Engineer: The target is a DUF4031 domain-containing protein, or possibly one domain of it: MAVYVDDMKWPFKGMVMCHMLADTTEELHAMAALLGMERRWVQYPGTPKEHYDIPMQRRVLAVEAGAIEVNWRFVVGLIRSRRDDAT

The starting binder is a nanobody: QVKLEESGGGLVQAGRSLRLSCAASEHFSSLLSMGWFRQAPGKERESVAVIGLGDGSTSYADSVKGRFTISRDNAKKTLYLQMNSLKPEDTAVYYCAALGKYLVRSLSWGQGTQVTVSS

In silico complex, binder last:
Amino acid sequence: MAVYVDDMKWPFKGMVMCHMLADTTEELHAMAALLGMERRWVQYPGTPKEHYDIPMQRRVLAVEAGAIEVNWRFVVGLIRSRRDDAT
Amino acid sequence: QVKLEESGGGLVQAGRSLRLSCAASEHFSSLLSMGWFRQAPGKERESVAVIGLGDGSTSYADSVKGRFTISRDNAKKTLYLQMNSLKPEDTAVYYCAALGKYLVRSLSWGQGTQVTVSS
Repeated sequence: MAVYVDDMKWPFKGMVMCHMLADTTEELHAMAALLGMERRWVQYPGTPKEHYDIPMQRRVLAVEAGAIEVNWRFVVGLIRSRRDDAT
Repeated sequence: QVKLEESGGGLVQAGRSLRLSCAASEHFSSLLSMGWFRQAPGKERESVAVIGLGDGSTSYADSVKGRFTISRDNAKKTLYLQMNSLKPEDTAVYYCAALGKYLVRSLSWGQGTQVTVSS
């Protein structure tokens, strides 16, 4: 059971952002909280796309904490597998 | 993996206070952050309070702001949650969690301690 951070990068309010996902909703929200993020910042809650948008500064902390660095192709595959499991 | 052991739970009347403790197996210099989470029957585990161990920053769930205080004692490697003005809605199993540095599995959980608030 793992937390993932992707390699997508986009500017937002003077920061550079990426996505953070996890194998389970519980792991995602626990990691986000321990990284100092608010629950209300979650994107697409309750769906296969559930994730947080995180800045590079928090991405560094996530990786230090054992998050696995992945590419966006991996993220697409993860989301697809979640949709299949839900059917 | 950091070992965490909670204590201080119990049965209390609404309006009263409890203090939870969480003993960690590692010095706080080996940790990024710690927090308290809770899970009521039939609900998802939710964040209650988090402290960053480098900068001392704190955050709280809206439902506990002004009533709960997270704190730590570095020398004792212990995290605390002071819970004042307890409500029946605070009834849950409370878990200590830690986010470690440089560990193979950096997110660690305690076994949990039951807090039951009666009216």

Where do they meet?

Analyst: On a mostly helical patch of the target, where Ala30, Met31, Ala33, Leu34, Leu35, Leu61 and Ala65 form a nonpolar surface. Numbering runs sequentially along each chain, not by an antibody scheme. The binder covers the patch with Leu32 from CDR1, Val50 from CDR2, Leu99 from CDR3 and the framework's Phe37 and Trp109. Its Ser33 hydrogen-bonds to the backbone of target Leu34, while its Glu44 and Arg45 form salt bridges with target Arg39 and Glu26. However plausible they seem, all the structures and binding effects here are computed, not measured.

Engineer: Call the best design at any point the parent sequence. Tell me if p.Gly100Pro in the binder compromises binding.

Analyst: Yes, predicted binding is compromised, so the parent sequence stays. Gly100 in CDR3 only grazes target Glu64 and Ala65, and with proline the complex has no reliable pose. Proline's ring may force a backbone shape that this part of the loop cannot accommodate.

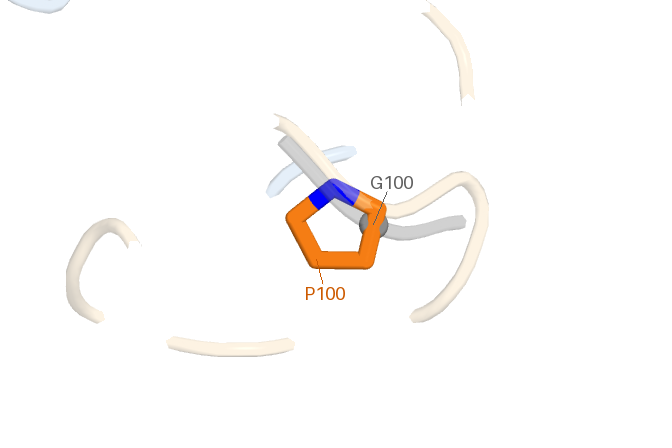
Close-up of p.Gly100Pro with no target residue near enough to draw; in the close-ups, old side chains are gray, new ones orange and target residues blue. Throughout, dashed lines are the polar contacts of just the one model drawn; a bond that most other predictions lack is treated as absent in the text.

Engineer: Explain how p.Val104Thr changes binding.

Analyst: It leaves predicted binding about as is, and isn't kept. Neither residue at this CDR3 position holds a steady contact with the target, so a similarly shaped polar side chain probably has little to disturb.

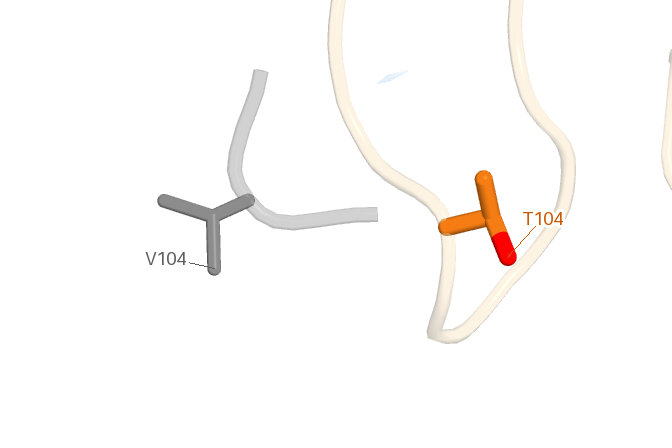
Close-up of p.Val104Thr, with the old binder laid onto the new pose and no target residue near enough to draw.

Engineer: Assume p.Gly35Val is introduced. Is binding predicted to drop?

Analyst: Yes, steeply, and the candidate is set aside. Gly35, assigned here to CDR1, brushes target Leu34, whereas valine yields no dependable pose. Glycine's lack of a side chain may be what leaves room for that leucine.

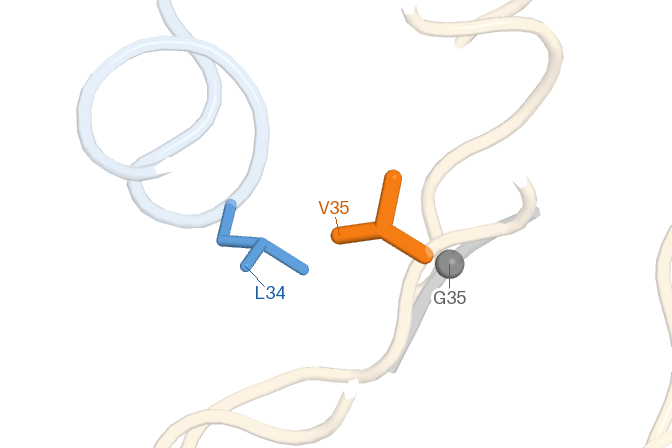
Close-up of p.Gly35Val laid onto the earlier design's pose, with target Leu34.

Engineer: Is the p.Arg105Pro candidate worse at binding than the parent sequence?

Analyst: No, it's predicted to be better and becomes the parent sequence. Arg105 in CDR3 lightly touches target Met1, and proline makes no lasting contact, but binder Tyr102 now rests against target Glu64. The benefit may be indirect, through the shape of this version of the loop.

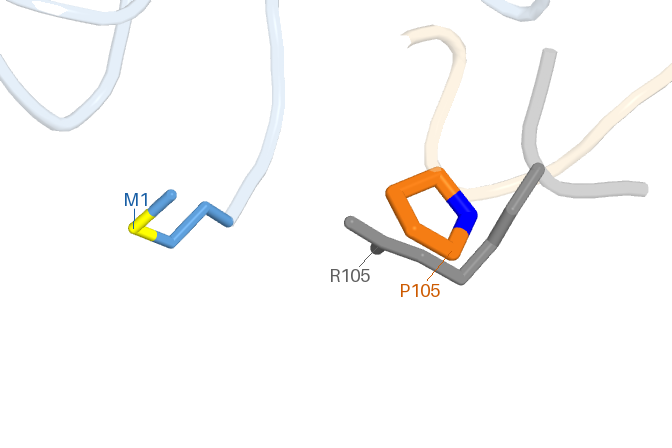
Close-up of p.Arg105Pro, with target Met1.

Engineer: What happens to affinity when p.Ser33Asn and p.Gly35Ser are introduced together?

Analyst: Predicted affinity falls sharply, so neither is kept. In the parent's CDR1, Ser33 bonds to the backbone of target Leu34 and Gly35 skims the same residue. The candidate has no trustworthy pose. Both substitutions add bulk near that leucine, which may crowd it, but their effects can't be separated.

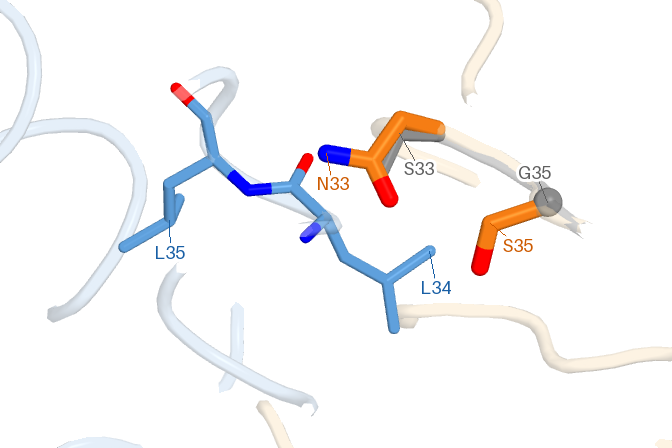
Close-up of p.Ser33Asn and p.Gly35Ser laid onto the earlier design's pose, with target Leu34 and Leu35.

Engineer: Tell me if p.Leu32Arg compromises binding.

Analyst: Yes, it weakens predicted binding and is rejected. Leu32 in CDR1 lies against target Leu61, Glu64 and Ala65, while arginine leaves the pose uncertain. Despite the nearby glutamate, this spot seems to call for nonpolar packing more than a positive charge.

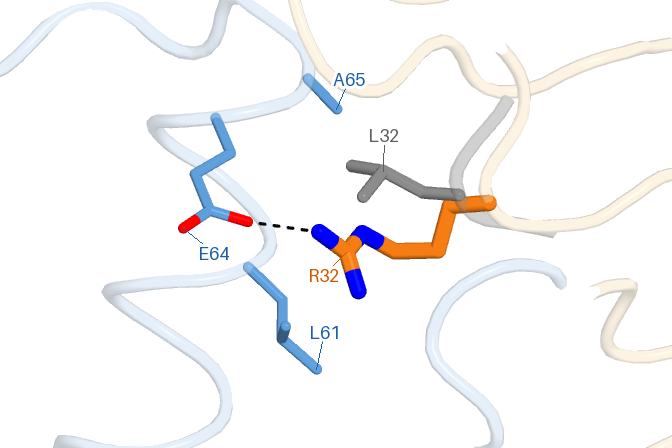
Close-up of p.Leu32Arg, with target Leu61, Glu64 and Ala65.

Engineer: Explain briefly how p.Leu99Phe changes binding.

Analyst: It badly erodes predicted binding, so leucine stays. Leu99 in CDR3 nestles among target Met31, Leu34, Leu35 and Ala65, and no convincing pose emerges with phenylalanine. Both are hydrophobic, so the larger, flat ring is probably a poor fit for the space.

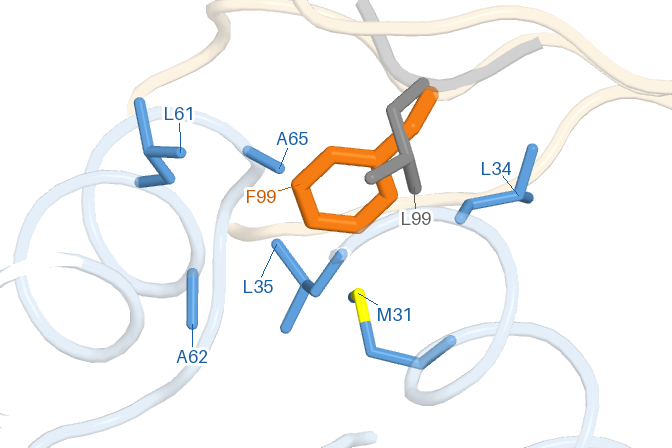
Close-up of p.Leu99Phe laid onto the earlier design's pose, with target Met31, Leu34, Leu35, Leu61, Ala62 and Ala65.

Engineer: Suppose p.Tyr102Lys is introduced. Is binding predicted to drop?

Analyst: No, it's predicted to stay about level, and the parent sequence stands. Tyr102 in CDR3 packs against target Glu64 and shares a backbone-to-backbone hydrogen bond with it. Lysine keeps the bond, which needs no particular side chain, but loses the packing. Binder Lys101 leans on Glu64 instead, perhaps compensating.

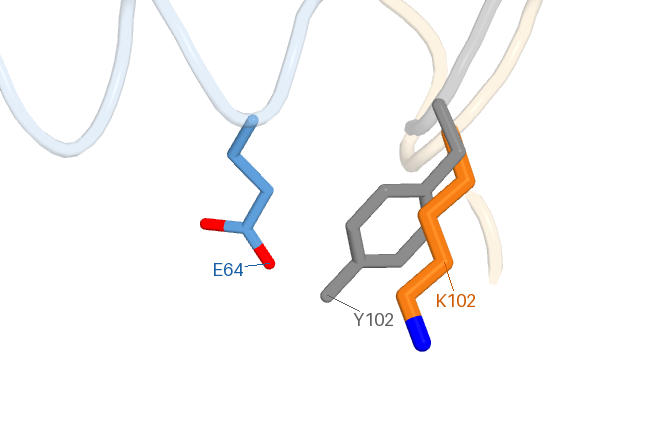
Close-up of p.Tyr102Lys, with target Glu64.

Engineer: Does the p.Leu32Ile candidate bind worse than the parent sequence?

Analyst: No, it's predicted to bind better, and it's carried forward. Isoleucine meets the same target residues as leucine, Leu61, Glu64 and Ala65, while the salt bridge from binder Arg45 to target Glu26 disappears. Those contacts don't explain the gain, though branching nearer the backbone may give a snugger nonpolar fit.

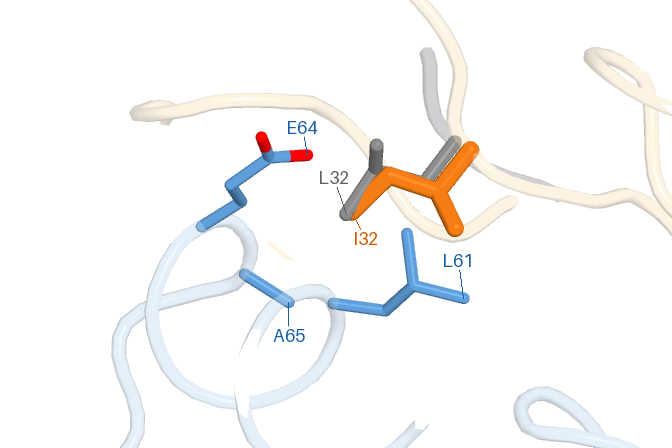
Close-up of p.Leu32Ile, with target Leu61, Glu64 and Ala65.

Engineer: What happens to affinity with p.Tyr102Ser?

Analyst: Predicted affinity holds about steady, so tyrosine remains. Serine gives up the packing against target Glu64 but retains the main-chain hydrogen bond to it. The aromatic ring appears to contribute little.

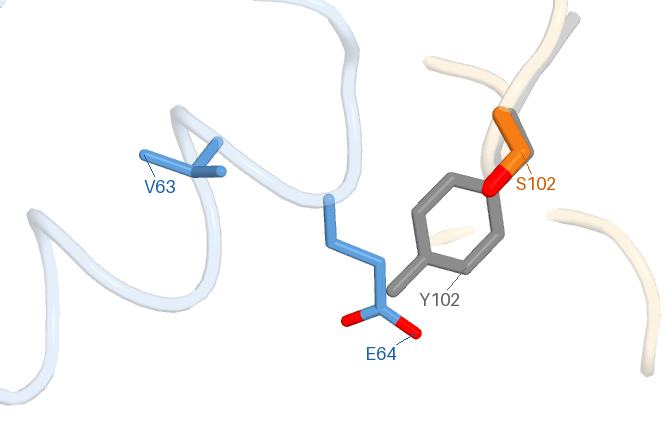
Close-up of p.Tyr102Ser, with target Val63 and Glu64.

Engineer: Tell me if p.Ser33Leu compromises binding.

Analyst: Yes, severely in the prediction, and it's discarded. Leucine lacks the hydroxyl with which Ser33 can bond to the backbone of target Leu34, and the candidate finds no reliable pose. Since the candidate carrying asparagine here also fares poorly, small size may matter along with hydrogen bonding.

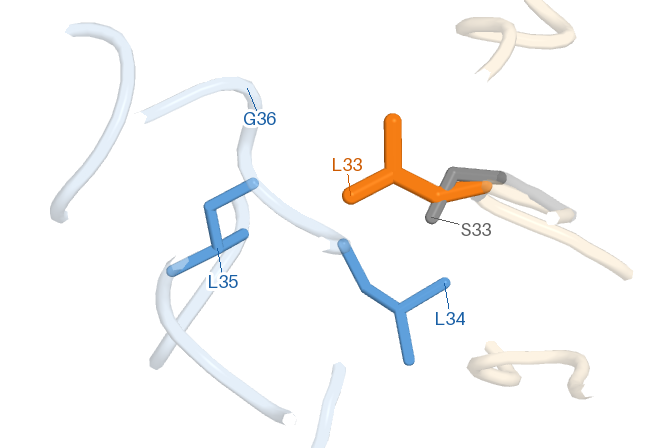
Close-up of p.Ser33Leu laid onto the earlier design's pose, with target Leu34, Leu35 and Gly36.

Engineer: How does p.Ser106Gly change binding?

Analyst: It boosts predicted binding and joins the parent sequence. Ser106 in CDR3 packs against target Ala65 and hydrogen-bonds to its backbone, whereas glycine bonds to it main chain to main chain. Binder Ser33, Lys101 and Pro105 gain packing on target Leu34, Glu64 and Ala65, respectively. Binder Ile32 loses its packing on Glu64, and Tyr102 loses both its packing and its bond there. Glycine's flexibility plausibly lets the loop settle differently around Ala65.

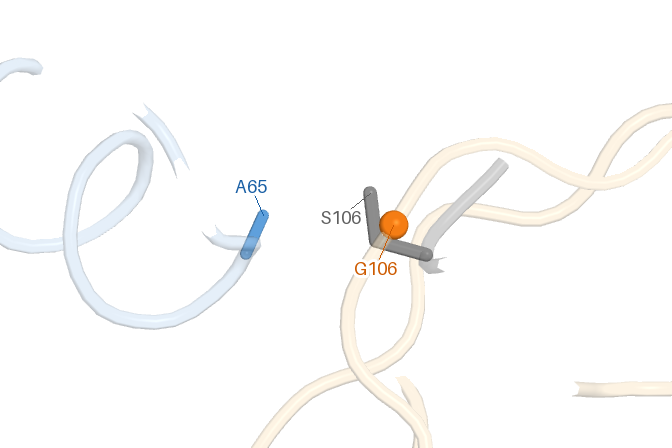
Close-up of p.Ser106Gly, with target Ala65.

Engineer: Assume p.Leu107Asp is introduced. Is binding predicted to drop?

Analyst: Yes, by a wide margin, so the parent sequence is unchanged. Leu107 in CDR3 sits against target Leu34, and aspartate gives no credible pose. Replacing a hydrophobic contact with a charge that prefers water is likely costly on this surface.

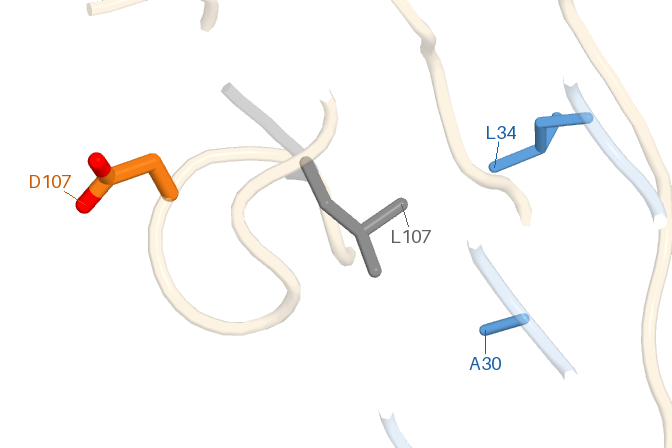
Close-up of p.Leu107Asp laid onto the earlier design's pose, with target Ala30 and Leu34.

Engineer: Is the p.Gly100Ala candidate worse at binding than the parent sequence?

Analyst: No, they're predicted to be comparable, and glycine stays. Alanine grazes target Glu64 and Ala65 just as glycine does. Binder Tyr102 regains its backbone bond to Glu64, while Lys101 and Pro105 lose their packing on the target. A methyl group seems acceptable at a position where proline's constraint is not.

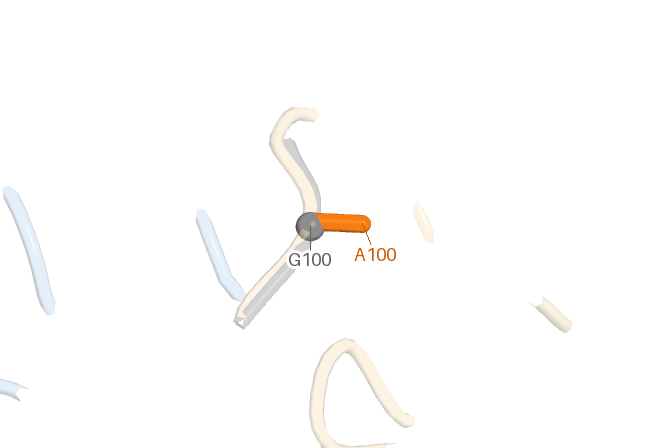
Close-up of p.Gly100Ala, with no target residue near enough to draw.

Engineer: What happens to affinity when p.Tyr102Ser goes into the current parent sequence?

Analyst: Again, predicted affinity barely moves, and it isn't adopted. Tyr102 now makes only glancing contact with target Glu64, and serine restores the backbone hydrogen bond. An extra bond at this spot apparently brings no net benefit.

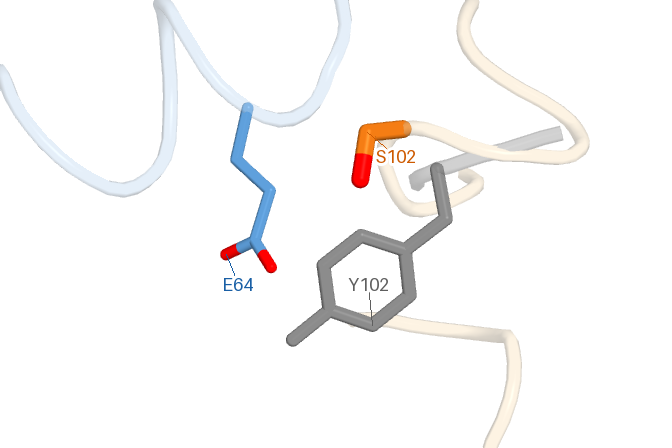
Close-up of p.Tyr102Ser, with target Glu64.

Engineer: Tell me if p.Leu103Arg together with p.Pro105Arg compromises binding.

Analyst: The pair doesn't; it strengthens predicted binding, and both enter the parent sequence. CDR3 position 103 has no steady target contact before or after, and the restored Arg105 packs against target Ala65 as proline does. Binder Ile32 regains its contact with target Glu64, while Ser33 stops packing on Leu34. Positive charge near Glu64 might help, but no new salt bridge appears, and neither substitution can be credited alone. Proline's earlier advantage may depend on the rest of the loop.

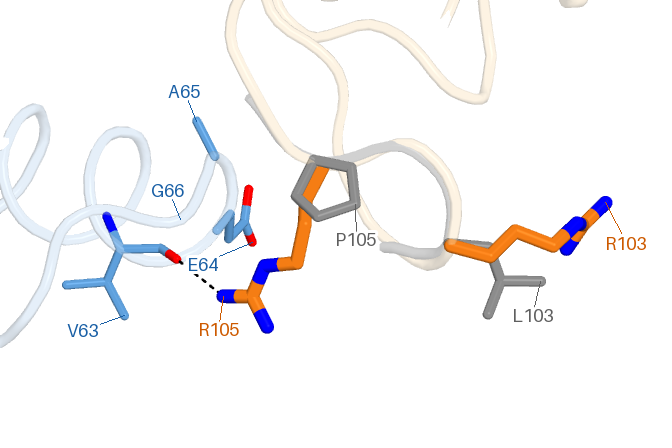
Close-up of p.Leu103Arg and p.Pro105Arg, with target Val63, Glu64, Ala65 and Gly66.

Engineer: Explain how p.Leu99Pro changes binding.

Analyst: It greatly erodes predicted binding and is dropped. Proline keeps the contact with target Ala65 but loses Met31, Leu34 and Leu35. Binder Ile32 and Lys101 also come off target Glu64, and Arg105 off Ala65. There are gains: binder Gly100 forms a backbone bond with Ala65, and Leu107 forms one to target Glu27 and packs on Ala30. They don't appear to replace leucine's reach into the nonpolar patch.

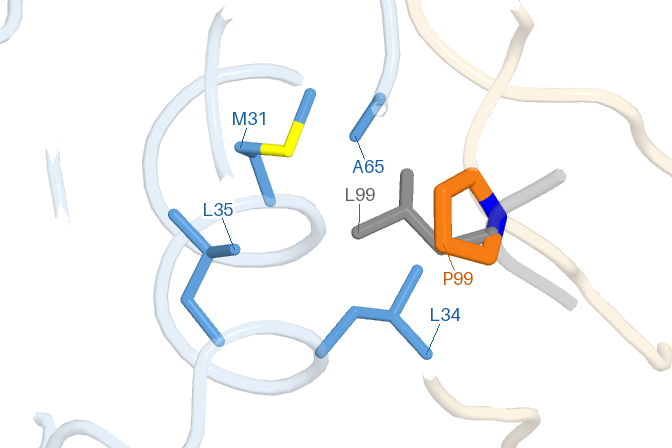
Close-up of p.Leu99Pro, with target Met31, Leu34, Leu35 and Ala65.

Engineer: Assume p.Gly100Ala and p.Tyr102Ser are combined. Is binding predicted to drop?

Analyst: No, it's predicted to stay roughly level, so neither is retained. Position 100 still just brushes target Glu64 and Ala65. Ser102 trades tyrosine's faint contact for backbone bonds with target Glu64 and Gly66. Binder Arg105 leaves Ala65 and forms a salt bridge with target Glu27, and Lys101 stops packing on Glu64. The gains and losses may simply cancel.

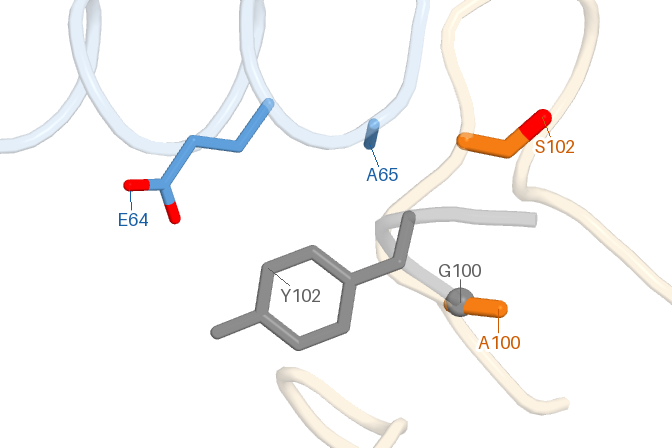
Close-up of p.Gly100Ala and p.Tyr102Ser, with the old binder laid onto the new pose and target Glu64 and Ala65 drawn.

Engineer: Which design comes out best overall?

Analyst: The one carrying p.Leu32Ile, p.Leu103Arg and p.Ser106Gly, with position 105 back at arginine. It's predicted to bind far better than the start, and its interface is modelled with confidence. Its sequence is: QVKLEESGGGLVQAGRSLRLSCAASEHFSSLISMGWFRQAPGKERESVAVIGLGDGSTSYADSVKGRFTISRDNAKKTLYLQMNSLKPEDTAVYYCAALGKYRVRGLSWGQGTQVTVSS

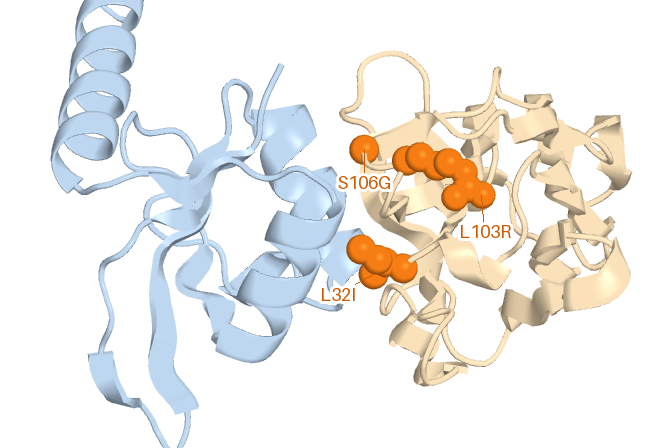
The whole final complex, with the target in pale blue, the binder in pale orange and side chains that differ from the start as orange spheres.

Engineer: What does this target want from a binder?

Analyst: The predictions favor closely fitted aliphatic side chains on its nonpolar patch: leucine at binder position 99 against target Met31, Leu34, Leu35 and Ala65, and isoleucine at 32 against Leu61, Glu64 and Ala65. Leucine is also preferred over aspartate at 107. Near target Leu34 they favor small residues, a hydrogen-bonding serine at 33 and glycine at 35. Binder Phe37, Val50 and Trp109 complete the nonpolar cover and Glu44 pairs with target Arg39, though no candidate varies them.

In CDR3, they favor glycine at 106, bonded to the backbone of target Ala65, and arginines at 103 and 105 taken as a pair. Position 100 tolerates alanine, 102 lysine or serine, and 104 threonine, without a clear gain. What they disfavor is charge at 32 or 107, extra bulk at 33 or 35, phenylalanine at 99, and proline at 99 or 100.